# A nanobody against an Arcanobacterium universal stress protein

Target, the universal stress protein (possibly one domain of it): MTVLIPVRASDLECEAINFGIEYVQTHNEQLRVFLDFASMPQDFANLAEYIQEQIGNLTQKLADAGVDFRVDPVLNGEDLVEKIAAVVDPHGTDTVIVTLKSKTSQVKVQLGSQIQRILLDVPCSVLVRRPSVPDLSAK

Starting nanobody: EVKLVESGGGLVQPGGSLRLSCAASGSISNFIIMGWYRQTPGKQRDLVADILYNDITNYGDSVKGRFTISRDNTKNTVYLQMNSLKPEDTAVYYCYGLSYRGPKYWGQGTQVTVSS

Predicted starting complex, target first:
Amino acid sequence: MTVLIPVRASDLECEAINFGIEYVQTHNEQLRVFLDFASMPQDFANLAEYIQEQIGNLTQKLADAGVDFRVDPVLNGEDLVEKIAAVVDPHGTDTVIVTLKSKTSQVKVQLGSQIQRILLDVPCSVLVRRPSVPDLSAK
Amino acid sequence: EVKLVESGGGLVQPGGSLRLSCAASGSISNFIIMGWYRQTPGKQRDLVADILYNDITNYGDSVKGRFTISRDNTKNTVYLQMNSLKPEDTAVYYCYGLSYRGPKYWGQGTQVTVSS
Repeated sequence: MTVLIPVRASDLECEAINFGIEYVQTHNEQLRVFLDFASMPQDFANLAEYIQEQIGNLTQKLADAGVDFRVDPVLNGEDLVEKIAAVVDPHGTDTVIVTLKSKTSQVKVQLGSQIQRILLDVPCSVLVRRPSVPDLSAK
Repeated sequence: EVKLVESGGGLVQPGGSLRLSCAASGSISNFIIMGWYRQTPGKQRDLVADILYNDITNYGDSVKGRFTISRDNTKNTVYLQMNSLKPEDTAVYYCYGLSYRGPKYWGQGTQVTVSS
């Protein structure tokens, strides 16, 4: 059983990665992270160096956590949902974990479209997380 | 266990050329990125060039137009063609690779010296 998590390349400290680490540690599974660079602005300066940094940082983070992992980048010209669907065993017990975006996010359309495509086009169980509620008592 | 072994370094006069090779003991298809850094004593390693699995290349500003990175999957080797060499290119050149399943791998380095 493999746990597959799509993650934006700019958000290596996101709740989804931390949840994925804890999830596979509890279930003794492999964690496969799809690191999405294809959604980045087309005019991003020094993109190749940024790709190197983010992949290196994520692989180090996962190695330090002691989990069985694989990191798959999704680069310009590649499609996140197709890459996930290509590696899922339709007769297995793989699980894709996605995290919903708050309605206050300015990226609603693209992220909503990708989750919908995952639900319809990826032949495995999908665990849908809601984001953590902000802790207003800390203010 | 994967090892990266550099070769092709040496002494060359200004304006000359060298070709560095980096051989991987496993398949280079296991790497997302392979490339080269260089380091002079007392300084940080600087990116020289790298190449991604989909053949996108990246070059440091000081080497653009003079250096070319390439790979040969059948030989499990990445090459750095260095043309129009300058004394400031004098450094130890390190091969590196990022794999899907691990942190960065580094070679032991090969010395390039550009001097008359």

The target site includes a helical face from Leu47 to Thr59, a strand from Phe69 to Val74, loop residues Asp68, Leu75 and Glu78, and helical Lys83. Numbering is sequential along each chain, not an antibody scheme. All structures and binding outcomes here are computed, with nothing measured in a laboratory. Each variant is built on and compared with the current lead, initially the starting nanobody.

## Between helix and strand

Q: What does I32W do in CDR1?

A: The ranking is essentially unchanged, and the lead stays. Binder Ile32 rests against target Ile55 and Pro73. Tryptophan keeps both and reaches Ile51 and Gln52, so there seems to be room for it, but the extra contact brings no predicted gain.

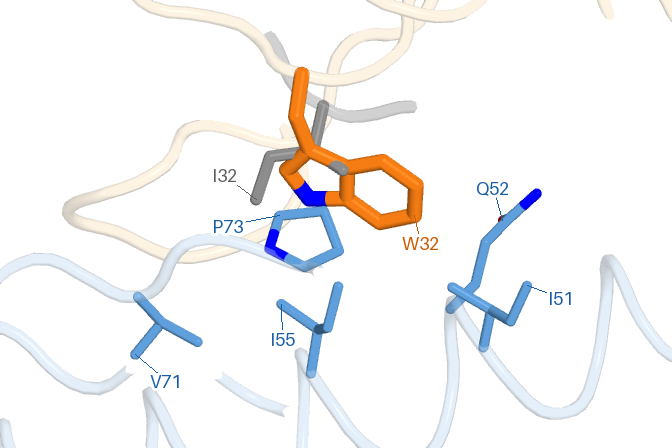
I32W, with the old side chain gray, the new one orange, and target residues including Ile51, Ile55 and Pro73 blue. These views use one predicted model apiece and draw its polar contacts as dashes; the description keeps to bonds found in a majority of the models.

Q: How does I32Y compare?

A: It ranks lower. Tyrosine also keeps target Ile55 and Pro73 and adds Ile51. Its hydroxyl may suit this nonpolar patch poorly, though the contacts alone do not explain the drop.

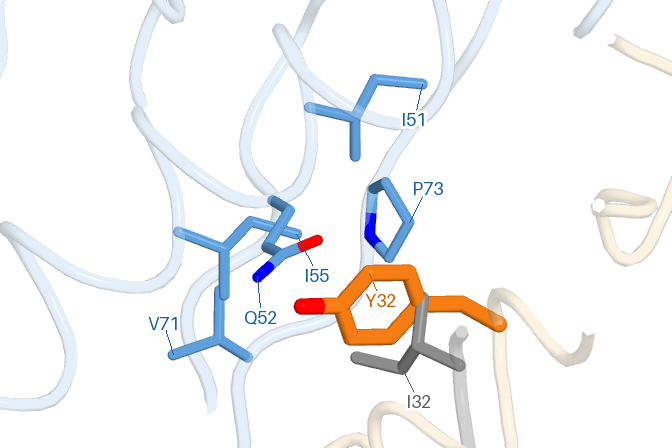
I32Y beside target Ile51, Ile55 and Pro73.

Q: What happens with Y100L in CDR3?

A: Predicted binding is far weaker, and the model finds no reliable placement for the nanobody. Binder Tyr100 lies along target Arg70, Asp72 and Pro73, with a backbone-to-backbone hydrogen bond to Val71. Leucine retains those backbone groups, so the loss probably comes from removing the broad ring and its hydroxyl.

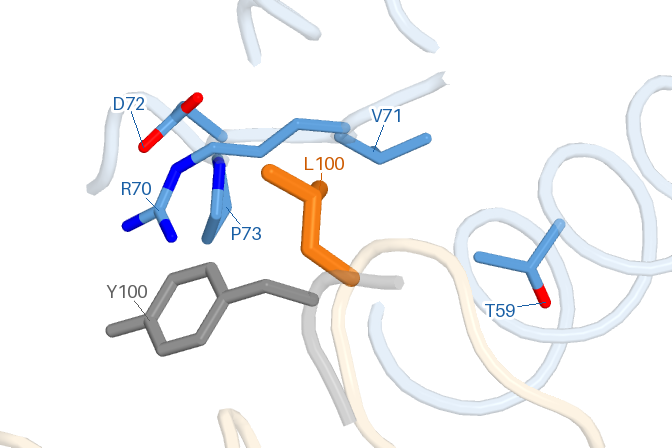
Y100L laid onto the earlier design's pose, by target Arg70, Val71, Asp72 and Pro73.

## The helical face and its surroundings

Q: What comes of L98F, also in CDR3?

A: The modelled interface improves, making this the current lead. Binder Leu98 touches target Ile55 and Gly56, whereas phenylalanine covers Gln52 and Ile55, plausibly because a flat ring fits this helix surface well. Binder Ile33 also gains target Ala48, binder Ile56 gains target Gln42, and binder Arg101 no longer sits close to the like-charged target Arg70.

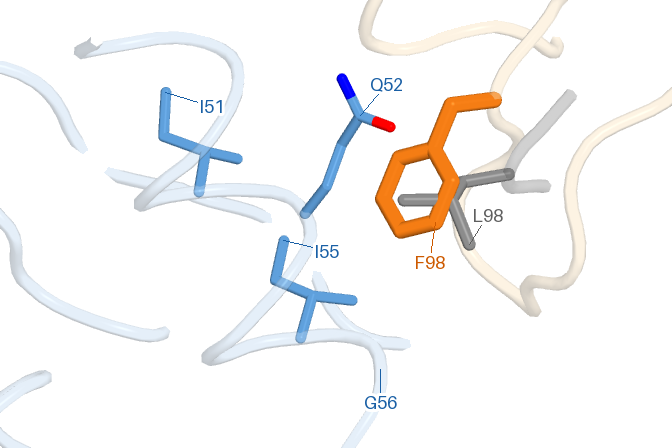
L98F against target Gln52, Ile55 and Gly56.

Q: Does N58S in CDR2 matter?

A: It ranks higher and becomes the current lead, alongside Phe98. Neither asparagine nor serine here holds a steady target contact in this comparison. Binder Asp50 newly meets target Ala48, so the effect may be indirect.

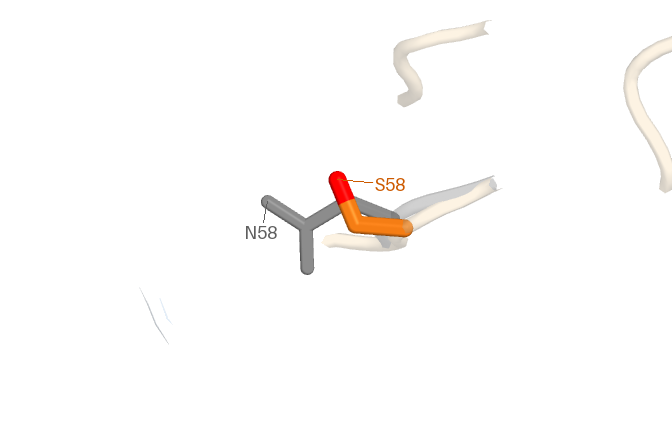
N58S, with no target residue near enough to draw.

Q: What follows from F98I?

A: The change is predicted to destabilize the complex greatly. Isoleucine keeps target Gln52 but loses Ile55, suggesting that it cannot span the ring's footprint. Binder Tyr37 and Tyr96 pick up Gln52, while contacts with target Ala48 and Gln42 disappear.

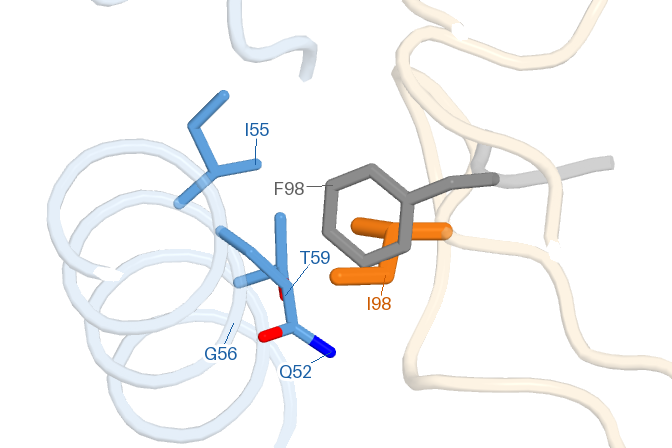
F98I near target Gln52 and Ile55.

Q: And F98Y?

A: It ranks far lower. Tyrosine retains target Gln52 and Ile55 and adds Gly56, but the binder again loses target Ala48 and Gln42. The added hydroxyl has no evident hydrogen-bond partner and may shift how the nanobody sits.

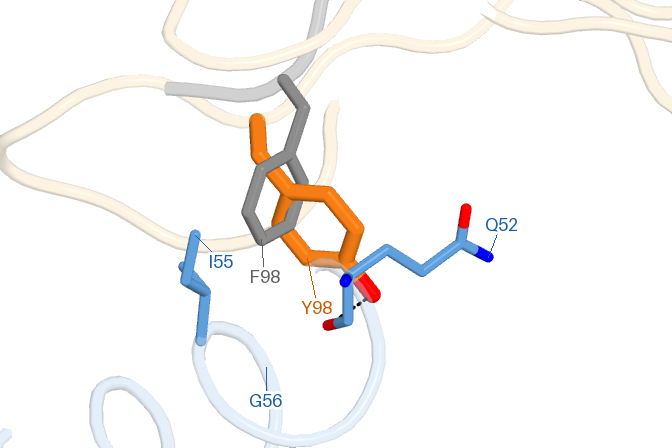
F98Y beside target Gln52, Ile55 and Gly56.

## Along the strand and across the helix

Q: What is the effect of Y100F?

A: The modelled interface deteriorates sharply. Phenylalanine preserves the packing on target Arg70, Asp72 and Pro73 and the backbone bond to Val71, although distant contacts with Ala48 and Gln42 go. The hydroxyl evidently matters to the prediction, but local contacts do not show why.

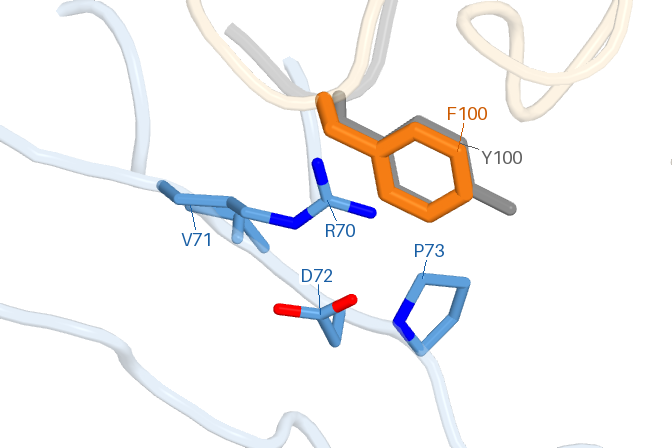
Y100F along target Arg70, Val71, Asp72 and Pro73.

Q: How does I33L fare in CDR1?

A: Predicted binding is weaker. Binder Ile33 covers target Ala48, Ile51 and Gln52, while leucine keeps only Gln52. Moving the side-chain branch apparently costs nonpolar contact, and a new hydrogen bond from binder Asp50 to target Gln52 does not compensate.

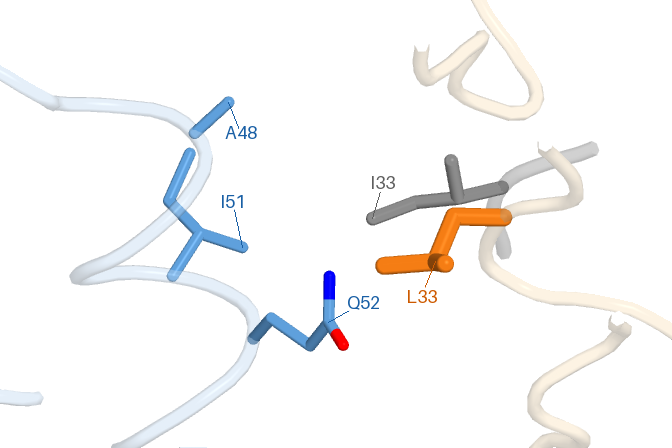
I33L by target Ala48, Ile51 and Gln52.

Q: What does F98L do now that Ser58 is present?

A: Restoring leucine ranks far lower. It touches target Gln52 and Ile55, just as phenylalanine does, while binder Arg101 loses its packing on target Phe69. Having the same neighbors need not mean an equally good fit, and the ring probably covers them better.

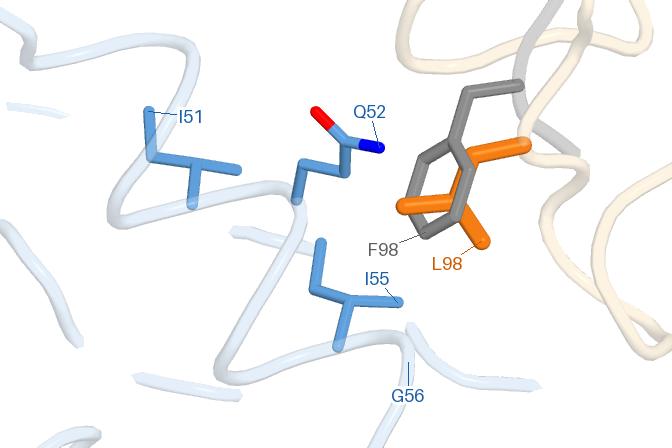
F98L near target Gln52 and Ile55.

Q: What about I32A+I33A?

A: The pair is predicted to destabilize the complex severely, leaving no dependable pose. In the current lead, binder Ile32 touches target Pro73, and binder Ile33 touches target Ala48, Ile51 and Gln52. Alanines probably leave these surfaces uncovered, though neither change can be blamed separately.

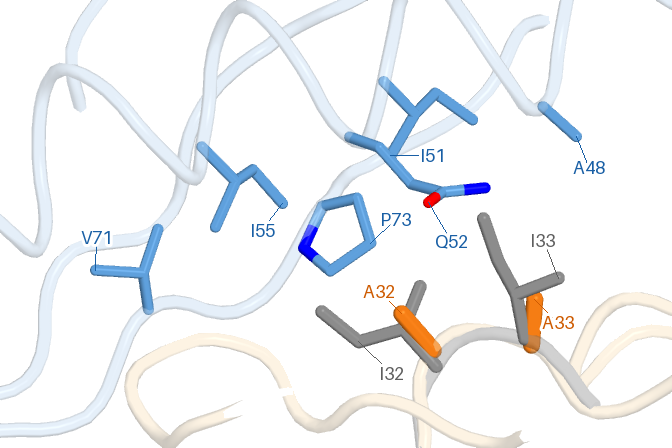
I32A+I33A laid onto the earlier design's pose, near target Ala48, Ile51, Gln52 and Pro73.

Q: Where does Y53A+Y100E land?

A: It ranks far lower. Binder Tyr53, in CDR2, packs against target Pro73, Leu75 and Glu78, and hydrogen-bonds to Glu78, Lys83 and the Pro73 backbone. Alanine merely grazes Leu75. Binder Glu100 keeps only target Pro73, losing the Val71 backbone bond, and binder Arg101 lets go of target Phe69. Both tyrosines go together, so their shares of the loss are unknown.

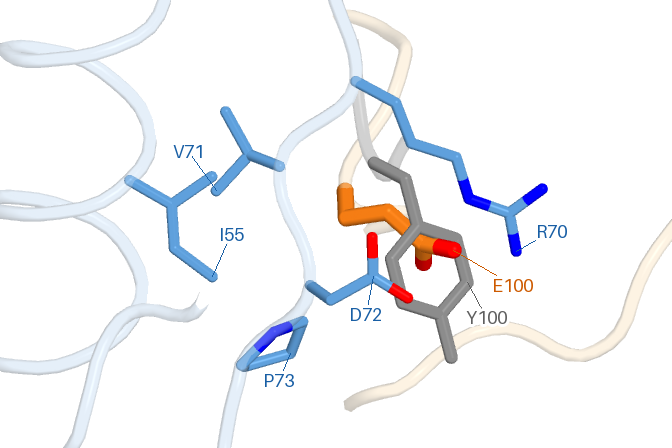
Y100E beside target Arg70, Val71, Asp72 and Pro73.

Q: What does I32N yield?

A: Predicted binding is much weaker, and the nanobody's position becomes uncertain. Asparagine puts a polar amide where binder Ile32 meets target Pro73. This suggests a need for nonpolar surface there.

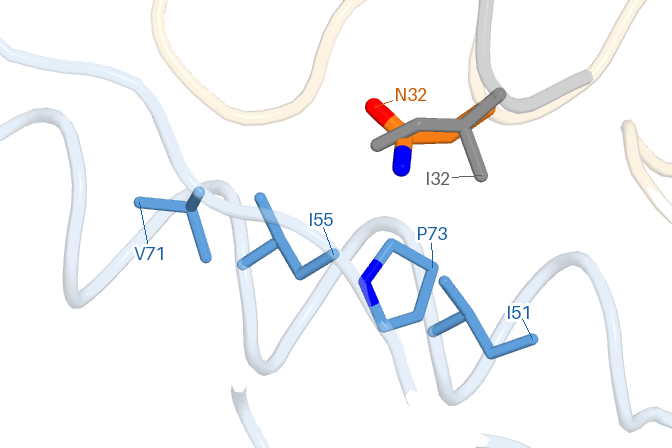
I32N laid onto the earlier design's pose, near target Ile55 and Pro73.

Q: How does F98R+R101H play out?

A: The modelled interface deteriorates greatly. Binder Arg98 keeps target Ile55 and hydrogen-bonds to Thr59, but loses Gln52. At binder position 101, histidine retains the hydrogen bond to the target Phe69 backbone, trades packing on Phe69 for Arg70, and gives up the salt bridge to Asp68. The lost ring, the lost charge pair or both could be responsible.

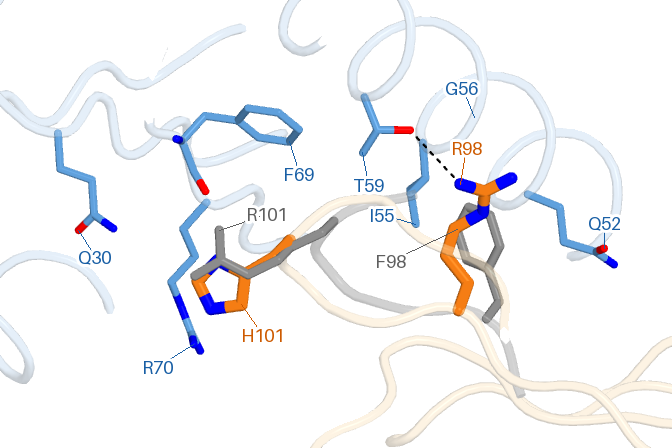
F98R+R101H among target Gln52, Ile55, Thr59, Phe69 and Arg70.

Q: What happens with I32F?

A: It ranks far lower. Phenylalanine adds target Ile51 and Ile55 to the Pro73 contact, while binder Asp50 loses target Ala48 and binder Arg101 loses packing on target Phe69. With no hydroxyl involved, polarity cannot explain every loss here. Nor can size alone, since tryptophan is tolerated in the starting design.

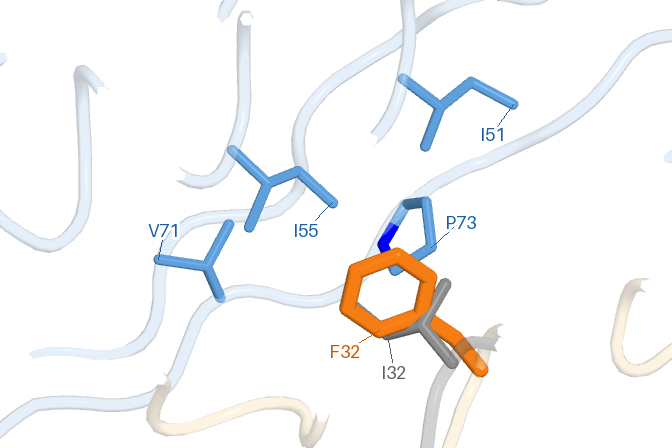
I32F against target Ile51, Ile55 and Pro73.

## The CDR2 and CDR3 loops

Q: What results from Y53H?

A: Predicted binding is far weaker. Histidine only brushes target Pro73, Leu75, Glu78 and Lys83, and the tyrosine's hydrogen bonds vanish. The shorter side chain probably cannot both cover the nonpolar residues and reach the polar partners.

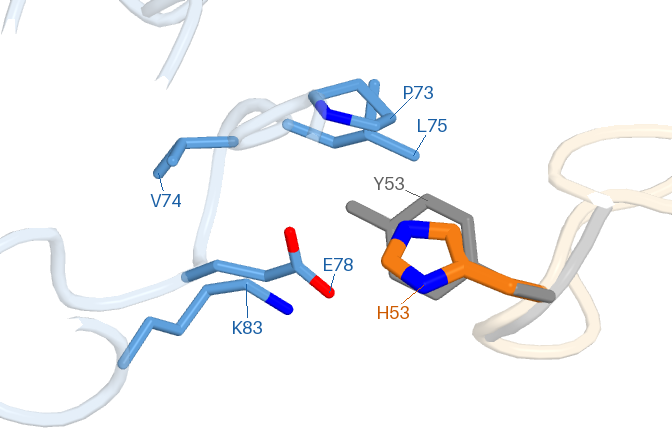
Y53H near target Pro73, Leu75, Glu78 and Lys83.

Q: What does S99D+P103R do in CDR3?

A: The pair is predicted to stabilize the complex and becomes the current lead. Neither position steadily touches the target, before or after. Binder Tyr96 gains target Gln52, while contacts with target Ile51 and Gln42 are lost, as is binder Asp50's with Ala48. An altered loop shape is conceivable, but the contacts do not explain the gain, and neither change earns individual credit.

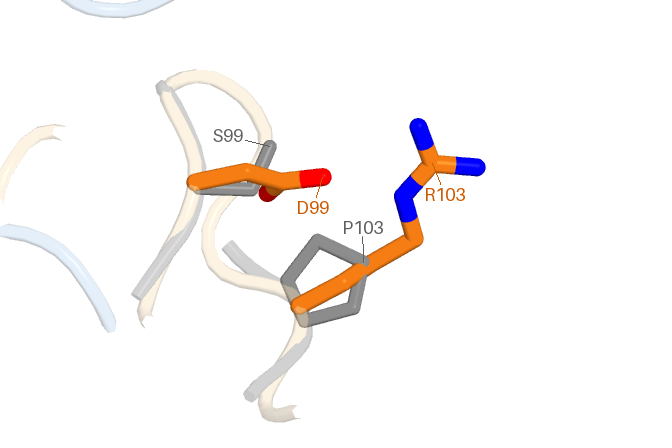
S99D+P103R, with no target residue near enough to draw.

## The whole interface

The best design carries N58S+L98F+S99D+P103R. It ranks far higher than the start, and its interface is predicted with confidence.

Final nanobody: EVKLVESGGGLVQPGGSLRLSCAASGSISNFIIMGWYRQTPGKQRDLVADILYNDITSYGDSVKGRFTISRDNTKNTVYLQMNSLKPEDTAVYYCYGFDYRGRKYWGQGTQVTVSS

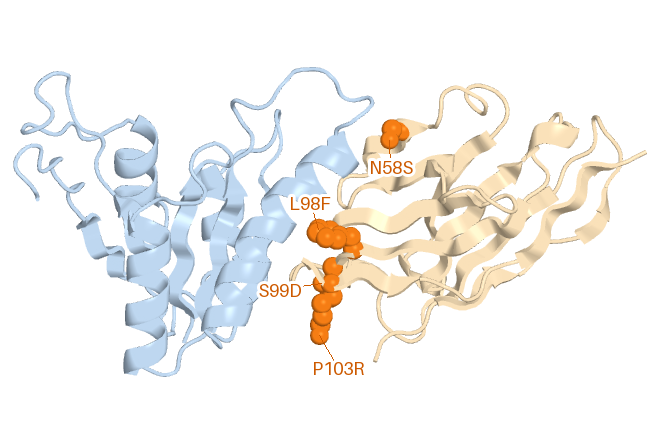
The final complex, with the target pale blue, the binder pale orange, and side chains differing from the start as orange spheres.

Along the target strand, the predictions favor tyrosine at binder position 100, covering Arg70, Asp72 and Pro73 while its backbone pairs with Val71. Binder Tyr53 supplies both a ring and hydrogen bonds where target Pro73 and Leu75 meet Glu78 and Lys83. Binder Arg101 pairs with target Asp68 and Phe69, though its importance is never tested alone.

On the helix, they favor phenylalanine at binder position 98 against target Gln52 and Ile55, and isoleucine at 33 against Ala48 and Gln52. Isoleucine also suits binder position 32, beside target Pro73. In the final model, binder Tyr96 hydrogen-bonds to target Gln52, and binder Leu52 and Ile56 rest on target Leu47. Binder Ser58 and the Asp99 and Arg103 pair are favored without steady target contact.

The predictions argue against replacing Tyr53 or Tyr100, even with another ring, against leucine, isoleucine or tyrosine at 98, against leucine at 33, and against asparagine, phenylalanine or tyrosine at 32. On this surface they favor particular side-chain shapes over simply touching more residues.